A minibinder against a Chryseobacterium Lrp/AsnC family regulator

The starting design was a 70-residue minibinder that laid its first two helices against an Lrp/AsnC family transcriptional regulator from an unclassified Chryseobacterium.

Target sequence: MTVFAQIQLKEHQQKALLSFMNEASKISEVMECYHMTGAFDILLKVCVKDMEEYTAVISNKLSNLPFVGTIQSVFVLTEAKRELGYDIQ

Starting binder: SAEKDQLALLRKFVKRLKKSSKKKKKRIYKLFEDHARPFYRALKRAGLKEEIKELKAIKKEAKKIIDEDN

Structure prediction before any mutation:
């Protein structure tokens, strides 16, 4: 089960961004962590077994990250393609 | 559906509110509201009346749990 967490930080200074990303990267269920342009600051790809595990991760781990403001959960309904690497010619 | 996954998440938050310490309830309730507020707006725009009714019931249950700890 893959969920994308869209995160707005309370503060937008570089210190807050780096602090959040450093701590988020230590969470085993967090597969990918990106600083984004647009309406939110951070995108996390979270992989868990089921909704119960996702609820535990967001409640116990993500909500405790430094400077976290709001979290929105975007659920993957269908995965049409996933490429795990790029070919080198 | 996207609506079913959001409702399921909100119900899981309510279940956690019941089990959690007072400090943890505050954090989980914030997560609940962060998800519920924009979801309500989306349901209204889509005219999804049954899902709005269900969301309102879930919100009422969450509020009751928080008020019981005050």
């Amino acid at each position: 089960m893959t969920v994308f967490a869209q995160i707005q930080l309370k503060e937008h200074q570089q210190k807050a961004l780096l602090s959040f990303m450093n701590e988020a990267s230590k969470i085993s269920e967090v597969m990918e962590c990106y600083h984004m342009t647009g309406a939110f600051d951070i995108l996390l790809k979270v992989c868990v077994k089921d909704m119960e595990e996702y609820t535990a991760v967001i409640s116990n781990k993500l909500s405790n990250l430094p400077f976290v403001g709001t979290i929105q959960s975007v659920f993957v309904l269908t995965e049409a393609k996933r490429e795990l690497g790029y070919d080198i010619q | 559906s996207a609506e079913k996954d959001q409702l399921a998440l909100l119900r899981k938050f309510v279940k956690r509110l019941k089990k959690s310490s007072k400090k943890k309830k505050k954090r989980i309730y914030k997560l609940f509201e962060d998800h519920a507020r924009p979801f309500y707006r989306a349901l209204k725009r889509a005219g999804l009346k049954e899902e709005i009714k269900e969301l309102k019931a879930i919100k009422k249950e969450a509020k009751k749990i928080i008020d019981e700890d005050n």

On the binder's first helix, Leu9 sat against target Met51, Tyr54 and Phe75, Phe13 covered target Thr55 and Ile58, and Lys12 and Arg16 formed salt bridges with target Glu52. On the second, Leu31 lay between a target helix and strand, while Lys30, Asp34 and His35 hydrogen-bonded along that strand. All structures and outcomes here are model predictions, and none was tested by experiment. Each candidate was made from, and compared with, the best design so far, called the baseline.

The first candidate, P38E, replaced a second-helix proline that grazed target Gln72. The predicted change in binding was a large decrease. No reliable binding pose emerged. So slight a contact hardly explains this, though the proline may have shaped the helix to fit the target.

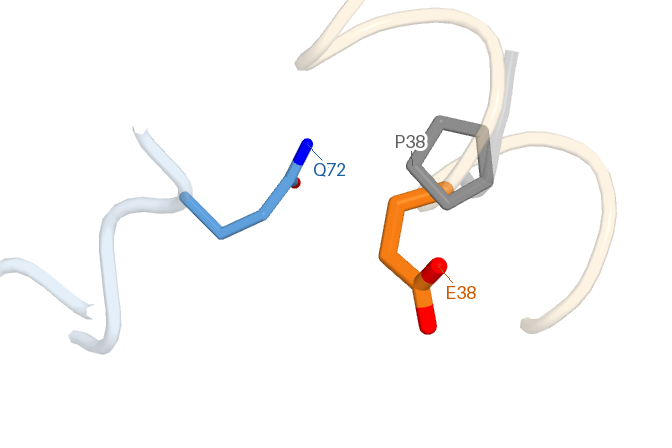
P38E beside target Gln72, with the old side chain gray, the new one orange and the target residue blue. Dashes in these pictures mark polar contacts in a single prediction; the text counts only contacts that most of the models share.

R16E and K24Y came together. Binder Arg16 had paired with target Glu52 and rested on Thr55 and Ala56, and binder Lys24 had hydrogen-bonded to target Asn60. The pair seemed to diminish predicted affinity sharply. The binder could not be placed with confidence. Repulsion between the new glutamate and target Glu52 is plausible, but neither mutation was isolated.

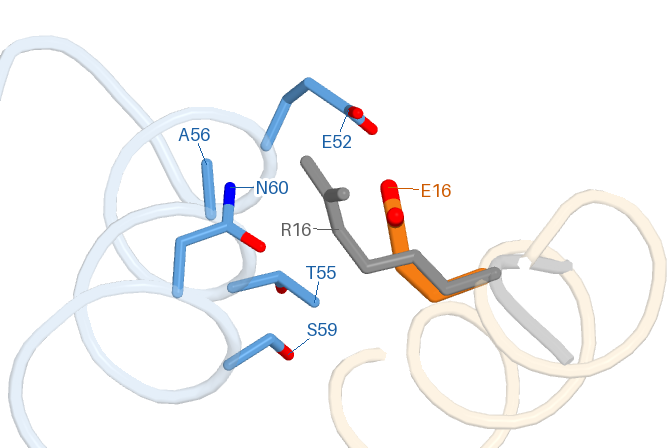
R16E, with the variant laid onto the earlier pose, near target Glu52, Thr55 and Ala56.

K30N shortened a lysine that bonded to the backbone of target Gly69. The variant was expected to be less able to bind. The asparagine kept no steady contact, probably because it could not reach as far.

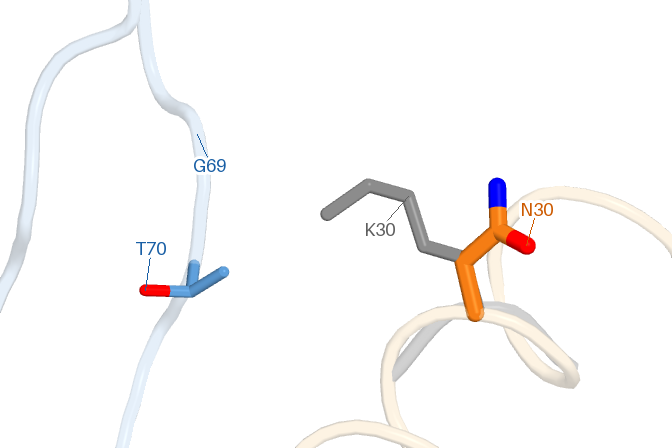
K30N near target Gly69 and Thr70.

F39L changed a second-helix phenylalanine that had no persistent contact with the target. Computed affinity went up, and the candidate became the baseline. Leucine stayed off the interface too, but binder Arg27 gained a hydrogen bond to target Asn64, while binder Asp34 lost its backbone bond to target Gln72. The benefit was presumably indirect, perhaps through the binder's own packing.

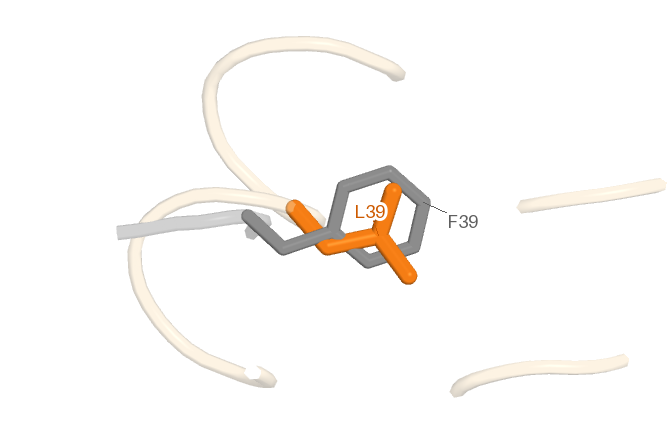
F39L, with no target residue close enough to be drawn.

R16F replaced an arginine that, in this baseline, lay against target Thr55 and Ala56. The modelled change in binding was an increase, and the mutation was kept. Phenylalanine covered the same residues, and binder Asp34 regained its backbone bond to target Gln72, though some packing was lost elsewhere. A nonpolar ring probably suited the methyl groups of threonine and alanine better than a flexible, charged chain.

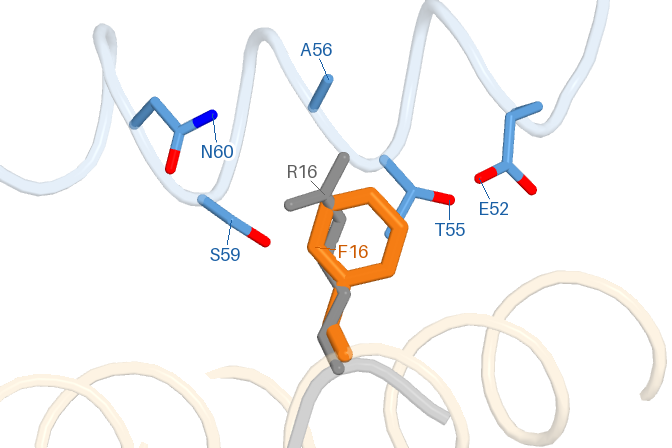
R16F near target Glu52, Thr55 and Ala56.

F13M exchanged the ring resting on target Thr55 and Ile58 for methionine. This appeared to weaken predicted affinity. Methionine only brushed those residues, and a new contact between binder Leu9 and target Thr55 apparently did not compensate. The site seemed to prefer a broad, rigid surface.

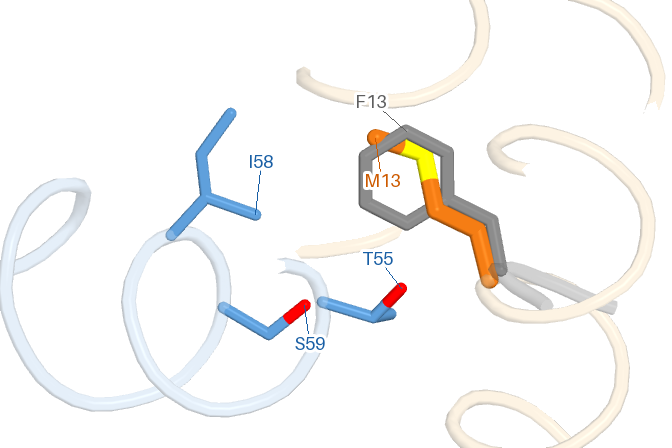
F13M beside target Thr55, Ile58 and Ser59.

The next candidate combined A2K and L9F. Binder Ala2 had skimmed target Leu77, while binder Leu9 nestled among target Met51, Tyr54 and Phe75. The variant was predicted to be far less able to bind. It had no dependable pose. Phenylalanine may have overfilled the leucine's site, although the lysine could also have contributed.

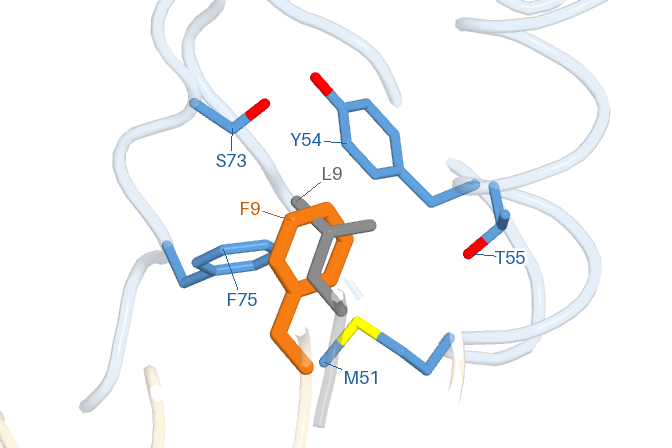
L9F among target Met51, Tyr54 and Phe75.

D5Y and D34L replaced two binder aspartates, the first touching target Phe75, the second touching target Thr70 and making a backbone bond to Gln72. Computed affinity stayed about level, and the baseline stood. The tyrosine spread over target Met1, Met51, Phe75 and Leu77, and the leucine kept its predecessor's contacts. Either the wider packing added little or the mutations offset each other.

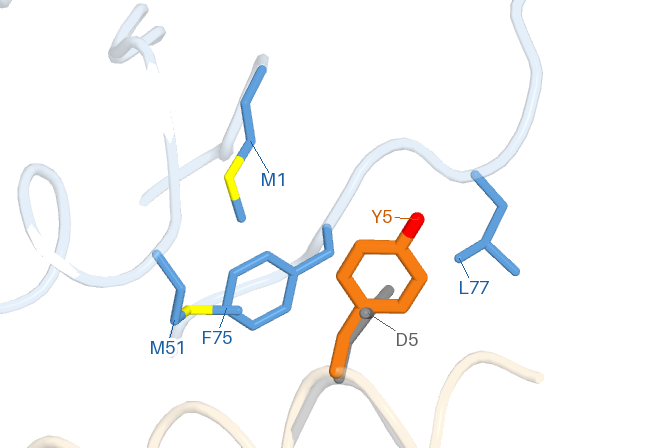
D5Y with target Met1, Met51, Phe75 and Leu77.

F13Y and R27E altered the ring on target Thr55 and Ile58 and an arginine that leaned on and bonded to target Ser63. The predicted effect on binding was a steep decrease. The binder took a different pose, with the tyrosine against target Met51 and Glu52 and bonded to Thr55, and the glutamate without a steady partner. The added hydroxyl, the reversed charge or both could have driven the shift.

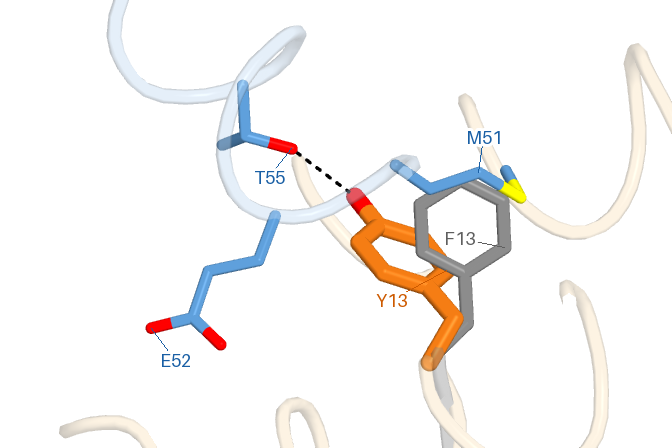
F13Y, with the old binder laid onto the new pose, near target Met51, Glu52 and Thr55.

S1K and H35N changed the terminal serine, which barely reached target Leu77, and a histidine that sat on target Ser73, bonding to its backbone and side chain. Together they seemed to cut modelled affinity severely. No convincing pose remained. Losing the histidine's bonds is the likelier cause, but this pair could not establish that.

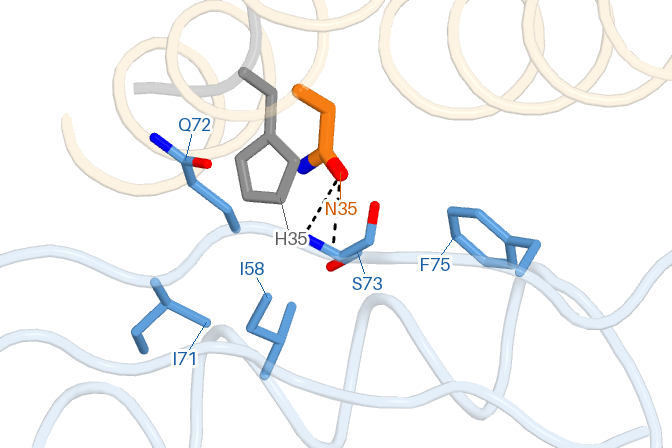
H35N near target Ile71, Gln72 and Ser73.

D5S and K12Y replaced the aspartate on target Phe75 and a lysine that lay on target Glu52 and Thr55, forming a salt bridge with the former. The variant was expected to be better able to bind, and both mutations entered the baseline. Serine still touched target Phe75, while tyrosine covered target Met51 as well as Glu52 and Thr55. Aromatic packing may have outweighed the salt bridge, or removing a charge beside target Phe75 may have helped.

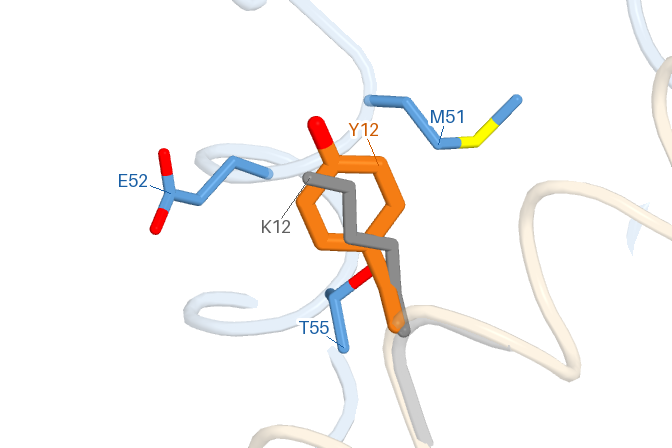
K12Y beside target Met51, Glu52 and Thr55.

R27H and I28N changed neighbors: the arginine now bonded to target Ser63 and Asn64, and an isoleucine resting on target Ser59. Computed affinity fell a long way. Histidine bonded to target Ser63 but not Asn64, asparagine bonded to target Ser59, and binder Lys24 let go of target Asn60. The new polar contact apparently could not repay these losses, though each mutation's share is unknown.

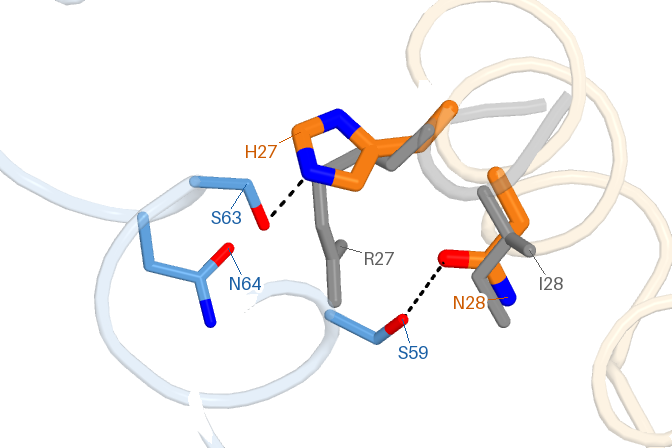
R27H and I28N with target Ser59, Ser63 and Asn64.

H35F, made alone, replaced the histidine bonded to target Ser73. The predicted change in binding was a large drop. The binder had no trustworthy placement. Phenylalanine keeps a ring but cannot make those hydrogen bonds. Taken with the asparagine variant, this suggests that the site needed both histidine's polarity and its geometry.

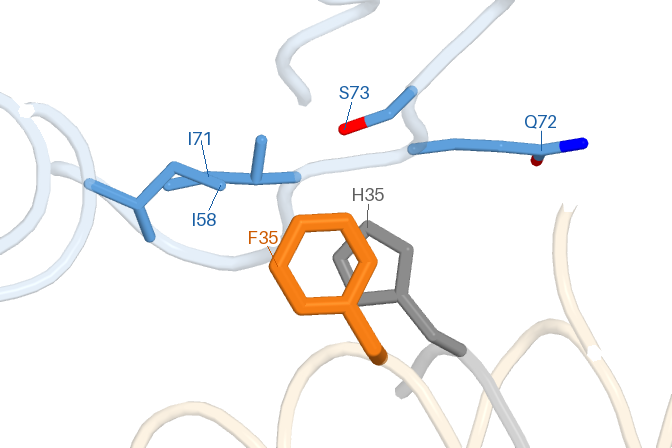
H35F near target Ile58, Ile71, Gln72 and Ser73.

A2G and I28Y changed the alanine skimming target Leu77 and the isoleucine on target Ser59. They appeared to reduce predicted affinity greatly. Glycine still grazed target Leu77, and tyrosine rested on target Ser59 and bonded to Asn60. Binder Lys24 lost its own bond to that asparagine, and binder Lys15 lost a salt bridge to target Glu52. Tyrosine may have displaced Lys24, and glycine may have loosened the first helix.

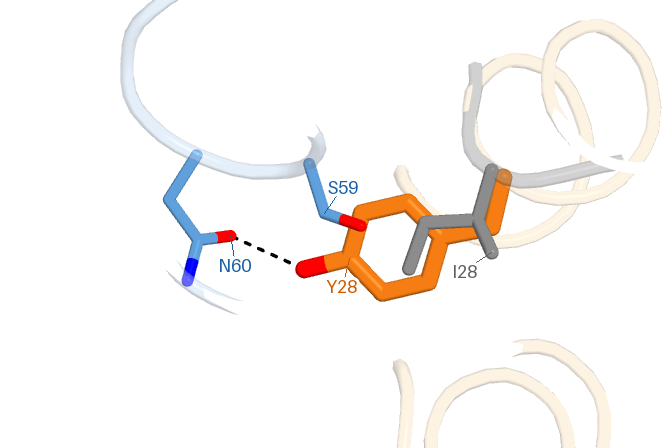
I28Y beside target Ser59 and Asn60.

L9I swapped the leucine among target Met51, Tyr54 and Phe75 for its isomer. The variant was predicted to be much less able to bind. Isoleucine touched the same residues, while binder Ile28 came off target Ser59. These contacts do not explain so large an effect, but branching nearer the backbone may have disturbed a close fit.

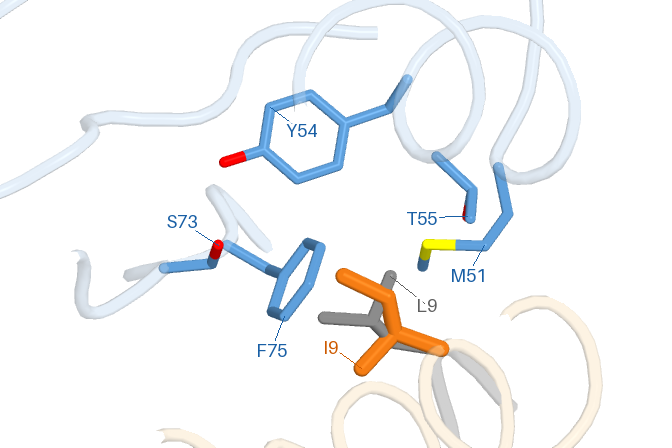
L9I among target Met51, Tyr54 and Phe75.

R27K put lysine in place of the arginine bonded to target Ser63 and Asn64. Computed affinity was essentially flat, so arginine stayed. Lysine held only target Asn64, and binder Leu31 lost touch with target Ser63. A long, positive side chain seemed sufficient here.

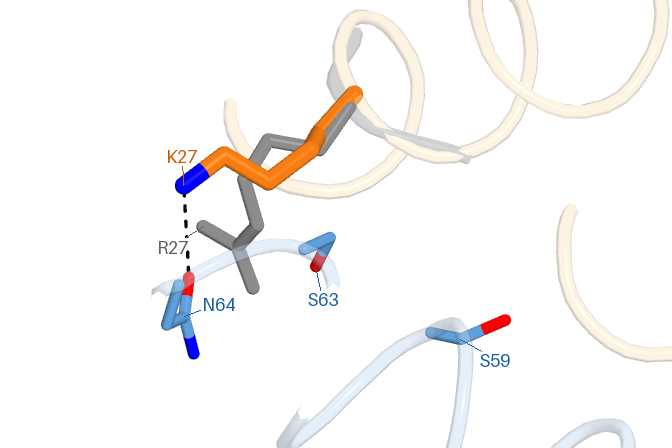
R27K near target Ser59, Ser63 and Asn64.

F16L replaced the ring covering target Thr55 and Ala56. The modelled change in binding was a decrease. Leucine only grazed target Thr55 and Ser59, and the losses elsewhere included the link from binder Lys15 to target Glu52. Since arginine also did less well than phenylalanine, the ring's breadth probably mattered beyond its nonpolar character.

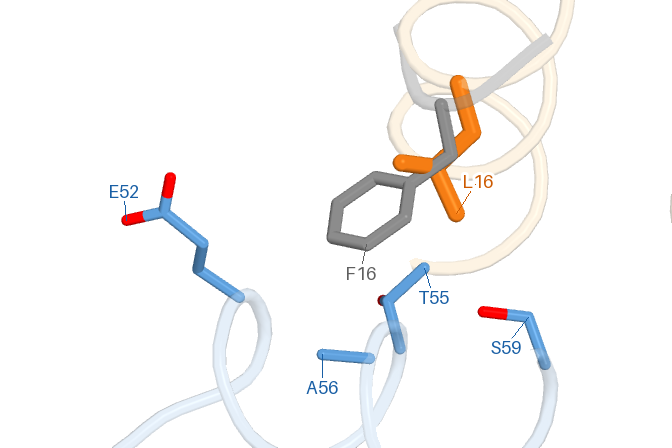
F16L near target Glu52, Thr55, Ala56 and Ser59.

The best design overall carried D5S, K12Y, R16F and F39L. It was predicted to bind far better than the start, with a confidently modelled interface.

Final binder: SAEKSQLALLRYFVKFLKKSSKKKKKRIYKLFEDHARPLYRALKRAGLKEEIKELKAIKKEAKKIIDEDN

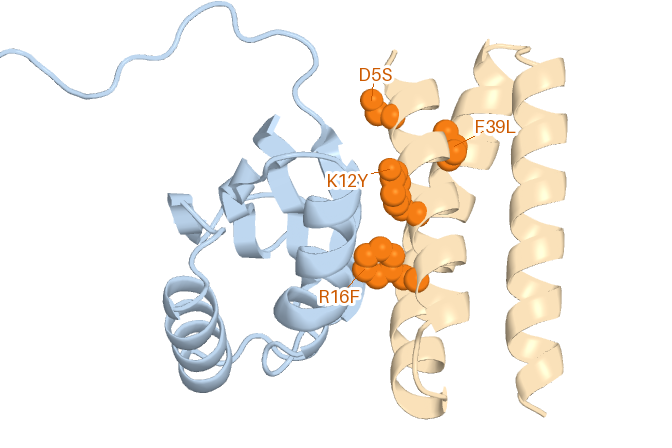
The whole final complex, with the target pale blue, the binder pale orange and side chains that differ from the start as orange spheres.

On the binder's first helix, the predictions favor leucine at position 9 against target Met51, Tyr54 and Phe75, and phenylalanines at 13 and 16 over target Thr55, Ala56 and Ile58. They also favor tyrosine at 12 together with serine at 5. On the second helix, they favor histidine at 35 for target Ser73, lysine at 30 for the backbone of target Gly69, and arginine or lysine at 27 near target Ser63 and Asn64. Proline at 38 and leucine at 39 appear to help indirectly. Binder Gln6 and Leu31 also contribute contacts, but were never varied.

The predictions argue against reshaping binder Leu9, trading the rings at 13 and 16 for aliphatic chains, or removing the hydrogen bonds of His35. On the weaker evidence of paired mutations, they also discourage acidic residues at 16 or 27 and replacement of binder Lys24 or Ile28.